# Helical minibinder replacements against a halobacterial PadR regulator

A phenylalanine surrounded by glutamates and aspartates was the most distinctive residue of this site on a PadR family transcriptional regulator from Halobacteria. The starting binder had 85 residues and faced the site with three helices. All structures here were modelled, and every outcome rests on a computed assessment of the interface, with no affinity measured.

Target sequence: MKAKRVLPLALLYTAGGHIKGRTRFQKLAFLSDQELEDYDIDPYDFIPYDYGPFDDSLYDNLEFLEKKGLIESKEKPTYGGDTRYDYRLTERGKTTFEENMPTDQLEDDETAFEDLSEDQNKTLTEGERKLYQIYQVAEQVVEEYNGYPISNLIDIVYDEYPEYAKNSIY

Starting binder: MKEFVKKLKALFKEAKKVLKATPSEQRRKVKKAFHKKGKALAKKEKKKAKGNEEAQFKVVKLYFFLPKLIRKLHRKLQEEAAEAQ

Structure prediction before any mutation:
Amino acid sequence: MKAKRVLPLALLYTAGGHIKGRTRFQKLAFLSDQELEDYDIDPYDFIPYDYGPFDDSLYDNLEFLEKKGLIESKEKPTYGGDTRYDYRLTERGKTTFEENMPTDQLEDDETAFEDLSEDQNKTLTEGERKLYQIYQVAEQVVEEYNGYPISNLIDIVYDEYPEYAKNSIY
Amino acid sequence: MKEFVKKLKALFKEAKKVLKATPSEQRRKVKKAFHKKGKALAKKEKKKAKGNEEAQFKVVKLYFFLPKLIRKLHRKLQEEAAEAQ
């Protein structure tokens, strides 16, 4: 599965199975994309837009994943008359992601430095290494940023990436 | 590799000391500074392992645990600050 499709699944998985709103999804994907550059993984090409960094191809990939039954979306009316799209990971999507994730790479223990410094005989494929990297970046981004109200998240993105604020109406 | 692990452990030990001494509202920025230092160490170590994908991936695995541990510590410290209120 290509990085551009793995990243949305990883974000949903690490967010506890749901992400509320397209703007939030765009910001989490953007922050992940910035971190993934250090690993030569560049699934998206964000541009500065009305509410900060934006890549509309994310929606094409979300639509693909929904057609495959890996995610679902629900359209929600907002008080202002617009609609909001909420996204959820399906049971098939969760199972598919977990089946492809190297299980011994899901450690969350303070002893990890010692454990990982000792040689293990397991060798990961290039695809498995890429999936591990995308998963770890997505987890980092979700844990760091997904707890903020969306207005605060946008402010944080502008503070950290001011070049993406230049076209903002926010 | 052994030297890299030693440096990551020392950085985490320093992060624990500094975060505990940092006012809770300033800890996010301090945490990010330590993430940046860890990333710089990892970039240096990956360069030494150029042409060795297995070694480069081990550097990546070791690096990801540093920010994970720092985030866990930060979360614990913020919970303690909220309970003391």

Each variant was made from the running best, initially the starting binder, and compared with it. Replacements always refer to binder residues.

## R28Q+K43V

R28Q+K43V scored below the starting binder and was dropped. On helix 2, R28 had formed salt bridges with the target's E144 and E160, whereas glutamine kept only a hydrogen bond to E144. V43 lost the lysine's salt bridge to target D38. Both replacements removed positive charge facing acidic residues, a likely cost.

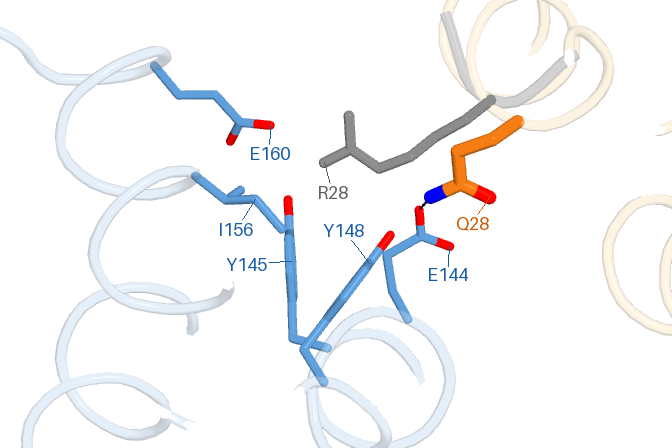
R28Q near target E144, Y145 and E160, with the old side chain gray, the new one orange and target residues blue. Here and below, any dashes link polar atoms that lie close in one sampled model; the discussion ignores those that don't recur across predictions.

## K13R+F65H

K13R+F65H was predicted to boost binding and became the running best. On helix 1, K13 had lacked a steady contact, but arginine formed a salt bridge with target E110. On helix 3, H65 kept the phenylalanine's packing against target A112 and L116, added F113, and hydrogen-bonded to the D109 backbone. A polar ring plausibly suited this partly acidic pocket, though either replacement could have supplied the gain.

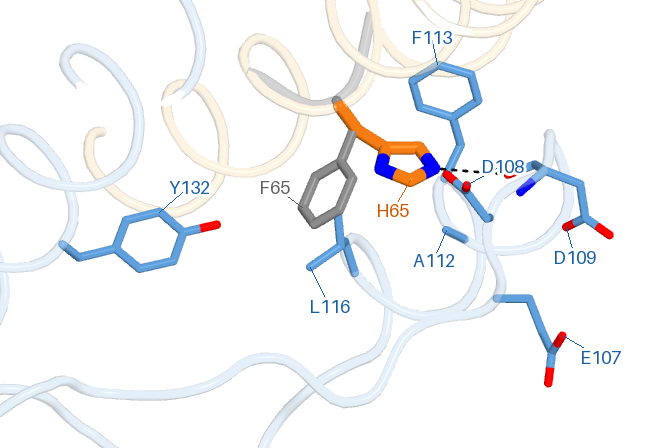
F65H beside target D109, A112, F113 and L116.

## K44A+P67V

K44A+P67V scored far below the running best and was discarded. K44, on helix 2, had made no lasting target contact, and P67, on helix 3, had only grazed target Q140. The variant could not be placed reliably on the target, and those sparse contacts did not explain why.

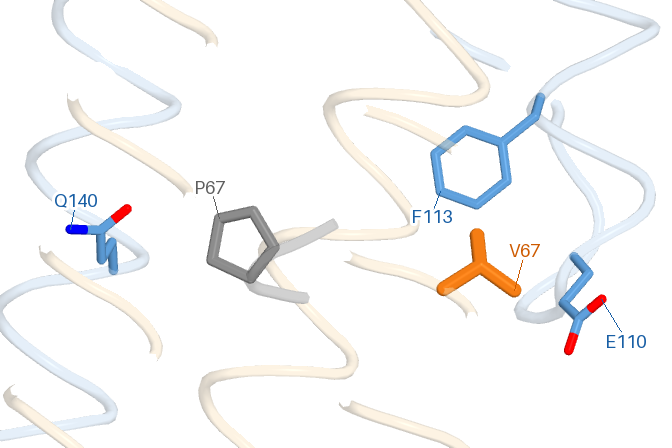
P67V laid onto the earlier design's pose, with target E110, F113 and Q140.

## K29A+L73V

With K29A+L73V, predicted binding was essentially unchanged, and the running best stayed. Alanine removed a salt bridge from helix 2 to target D159, while position 73 on helix 3 had no steady contact before or after. That salt bridge appeared dispensable.

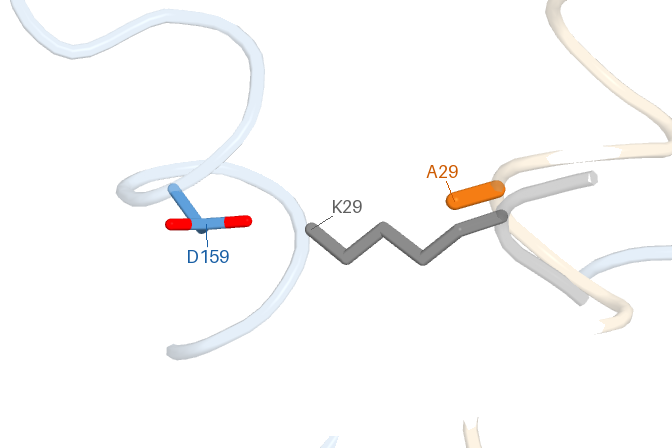
K29A near target D159.

## V60P+F64M

V60P+F64M was predicted to destabilize the complex greatly and was not kept. On helix 3, F64 had packed against target Y39, Q133, Q136 and V137. Methionine retained Q136 and V137 and reached Q140, but lost Y39 and Q133. P60 still touched Y39, as valine had. Losing the broad ring, introducing a helix-breaking proline, or both could have been responsible.

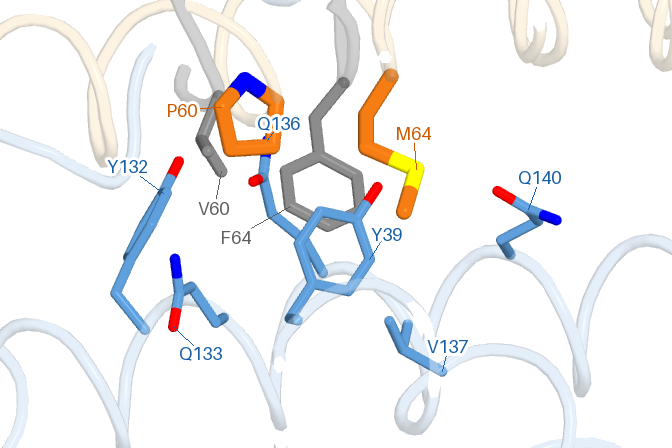
F64M and V60P with target Y39, Q133, Q136, V137 and Q140.

## K43Q+F57L

K43Q+F57L scored below the running best and was set aside. Q43 only brushed target D38, where lysine had made a salt bridge. On helix 3, F57 had rested against target L124, R129 and Y132, but leucine reached only L124. Lost charge pairing and reduced packing were both plausible causes.

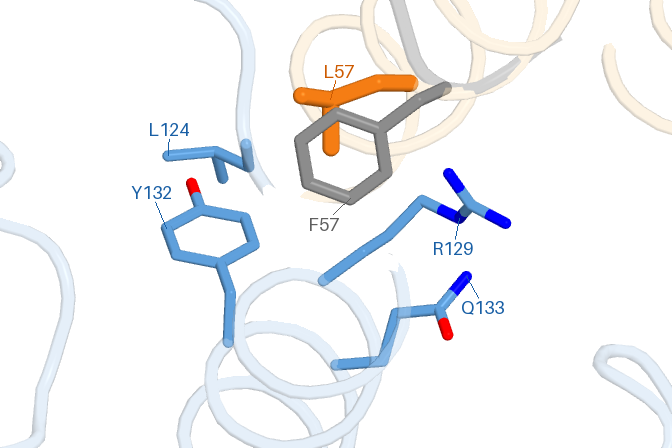
F57L beside target L124, R129 and Y132.

## Q56E+L69R

Q56E+L69R, both on helix 3, scored about level with the running best and was not adopted. Neither residue at 56 engaged the target steadily. L69 had packed against target D109, E110 and F113. Arginine kept E110 and F113 and hydrogen-bonded to the E110 backbone, suggesting that its long aliphatic stem could stand in for leucine.

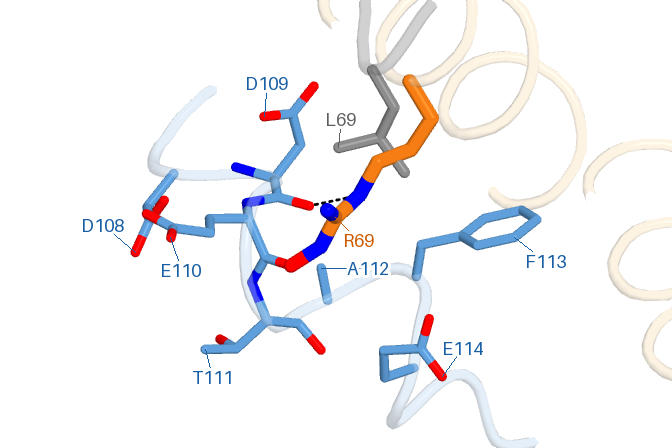
R69 in place of leucine (L69R), near target D109, E110 and F113.

## K39N+F57H

K39N+F57H was predicted to diminish binding sharply and was dropped. No dependable model of the complex emerged, so the new contacts were unknown. The binder's K39, on helix 2, had formed salt bridges with target E35 and D38, and F57 had covered target L124, R129 and Y132. Neutral asparagine and a smaller, polar ring were probably poor substitutes.

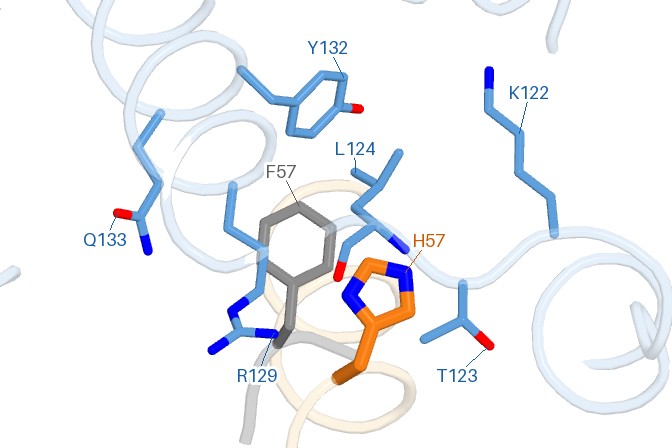
F57H with target L124, R129 and Y132.

## K9N+F64R

K9N+F64R scored far below the running best and went no further. On helix 1, K9 had packed against target F113 and E114 and formed a salt bridge with E114, but asparagine kept only a hydrogen bond to E114. R64 still touched target Y39 and gained salt bridges to E35 and D38 and a hydrogen bond to Q140, while losing Q133, Q136 and V137. The new charge pairs apparently could not offset the combined losses.

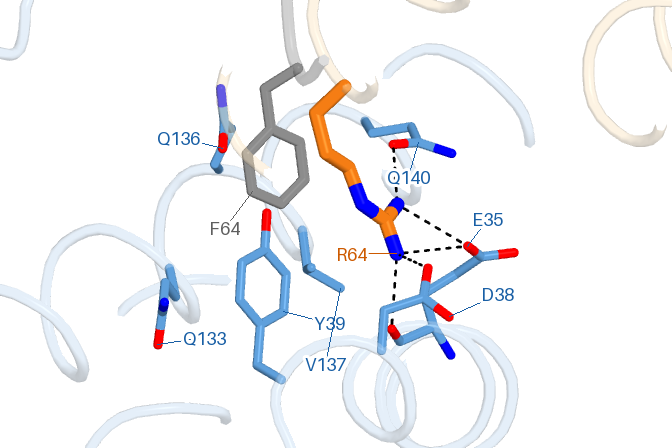
F64R among target E35, D38, Y39, Q136, V137 and Q140.

## V60L+R75E

V60L+R75E was predicted to destabilize the complex and was not retained. Leucine added target Q133 to the valine's contact with Y39. Farther along helix 3, E75 lost the arginine's salt bridge to target E143. Placing negative charge near that glutamate was the more obvious liability, although it was not tested alone.

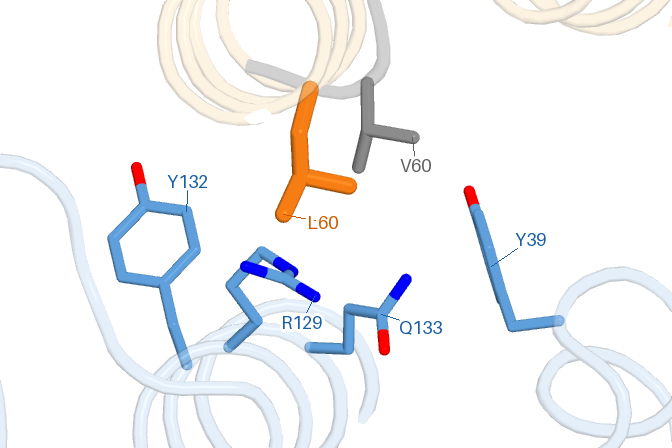
V60L beside target Y39 and Q133.

## E54D+V60T

E54D+V60T left the predicted stability of the complex about the same, and the running best stood. On helix 3, E54 had scarcely reached target T123, whereas aspartate formed a salt bridge with target R129. Threonine, similar in shape to valine, kept target Y39 and added Q133. The extra contacts brought no evident benefit.

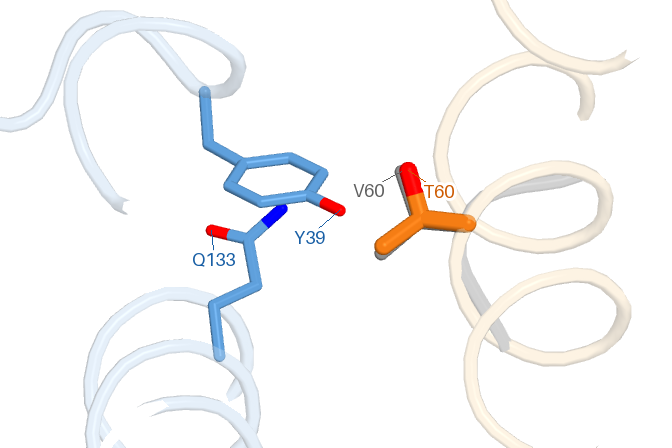
V60T beside target Y39 and Q133.

## K58H+V60A

K58H+V60A was predicted to diminish binding and was discarded. On helix 3, K58 had packed against target S117 and hydrogen-bonded to the backbone of S117 and D119. Histidine touched target Q120 instead. A60 still met target Y39, with a smaller side chain. The cost could have come from either the shifted contacts or the reduced bulk.

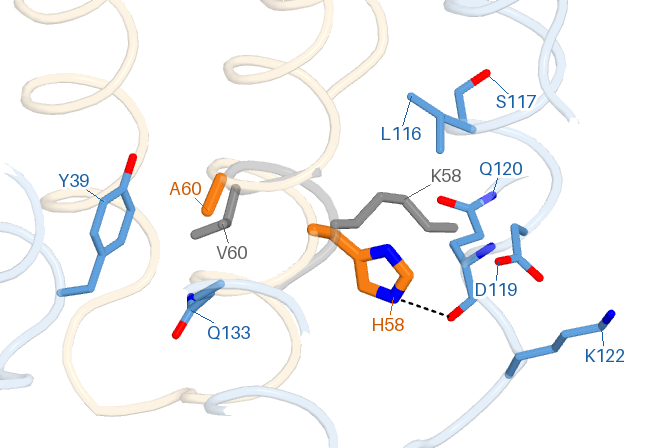
K58H and V60A with target Y39, S117, D119 and Q120.

## E53Y+K61L

E53Y+K61L, both on helix 3, scored below the running best and was dropped. Tyrosine made only slight contact with target R129, the glutamate's salt-bridge partner. L61 preserved the lysine's packing against target L116 and Y132 but could not pair with D119. Lost charge complementarity was the likely explanation.

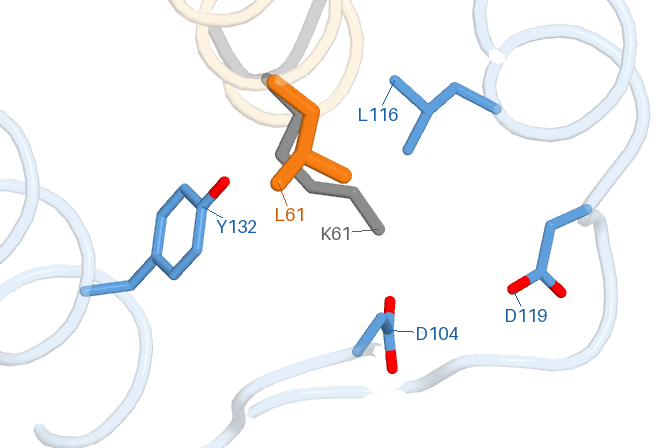
K61L among target L116, D119 and Y132.

## R13K+L69F

R13K+L69F made little difference to predicted binding and was not carried forward. Restoring K13 removed the salt bridge to target E110. F69 kept target F113 and traded D109 and E110 for T111 and A112. Either the salt bridge mattered little or the new packing compensated for it.

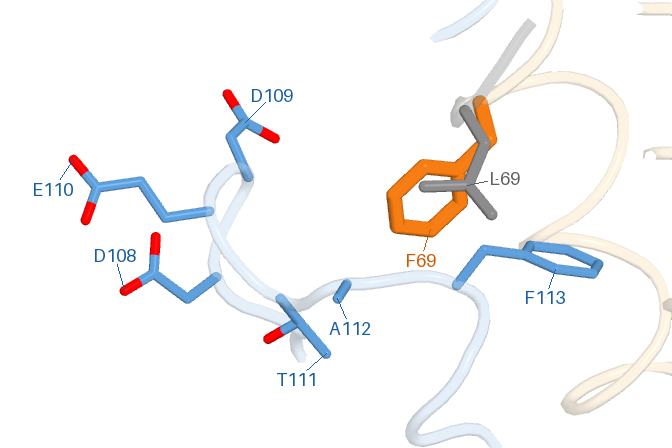
L69F near target E110, T111, A112 and F113.

## V60T+P67V

V60T+P67V was predicted to stabilize the complex and became the running best. T60 kept the valine's contact with target Y39, and V67 packed against target Q140, which proline had only grazed. The binder's F64 also gained target Y132. Removing a proline may have made helix 3 more regular, but neither replacement was isolated. The result also suggested that P67V alone had not caused the steep drop with K44A+P67V.

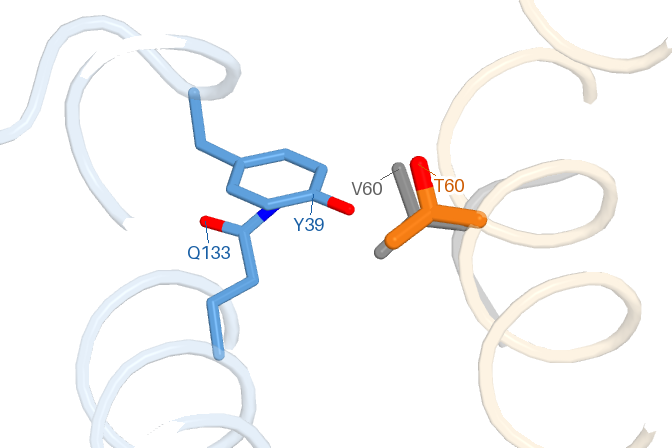
V60T with target Y39 and Q133.

## R28L+K68R

R28L+K68R scored below the running best and was set aside. Leucine packed against target E144 but gave up the salt bridges to E144 and E160. On helix 3, R68 kept the lysine's salt bridge to target E139 and lost its hydrogen bond to Q136. Together with R28Q+K43V, this pointed to a preference for positive charge at 28.

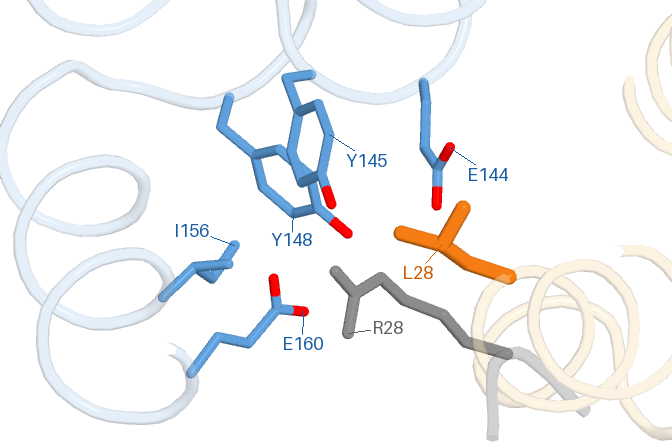
R28L near target E144, Y145 and E160.

## F12Y+K58T

F12Y+K58T scored much the same as the running best and was not adopted. On helix 1, tyrosine packed against target E110 as phenylalanine had. T58 still touched target S117 but lost L116 and the backbone hydrogen bonds to S117 and D119. Those bonds therefore seemed inessential, and probably did not by themselves explain the drop with K58H+V60A.

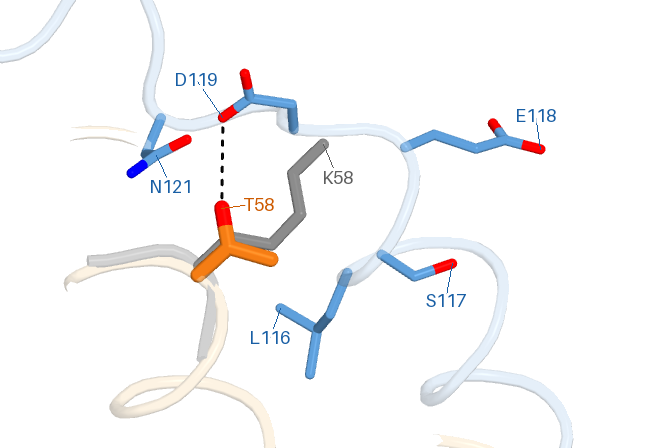
K58T beside target L116, S117 and D119.

## The overall best design

The best design carried K13R+V60T+F65H+P67V. It scored far above the starting binder, and its interface was predicted with confidence.

Final binder: MKEFVKKLKALFREAKKVLKATPSEQRRKVKKAFHKKGKALAKKEKKKAKGNEEAQFKVTKLYFHLVKLIRKLHRKLQEEAAEAQ

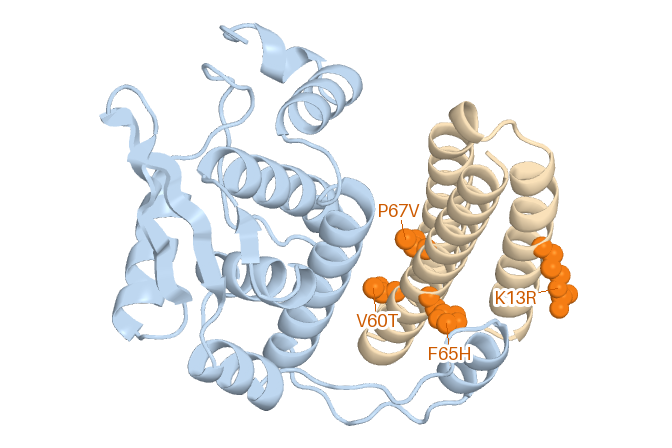
The whole final complex, with the target pale blue, the binder pale orange and side chains that differ from the start as orange spheres.

## What this target wants from a binder

The predictions favored a packed central helix flanked by positive charge, although paired replacements left individual contributions uncertain. On helix 3, phenylalanine was preferred at 57, against target L124, R129 and Y132, and at 64, against target Y39, Q136 and V137. The binder's L8, L62, H65, L66 and L69 surrounded target F113, with H65 also hydrogen-bonding to the target backbone. Valine or threonine suited position 60, and the best design had valine at 67.

Around this core, the models favored lysine or arginine facing the target's acids: binder K9 to E114, R28 to E144 and E160, K39 and K43 to D38, K61 to D119, and R75 to E143. Binder E53 met target R129 with the opposite polarity. Positions 12, 29, 54, 56, 69 and 73 tolerated the replacements tried.

The predictions argued against neutralizing or reversing those favored charges, exchanging F57 or F64 for smaller or polar side chains, and adding proline to helix 3.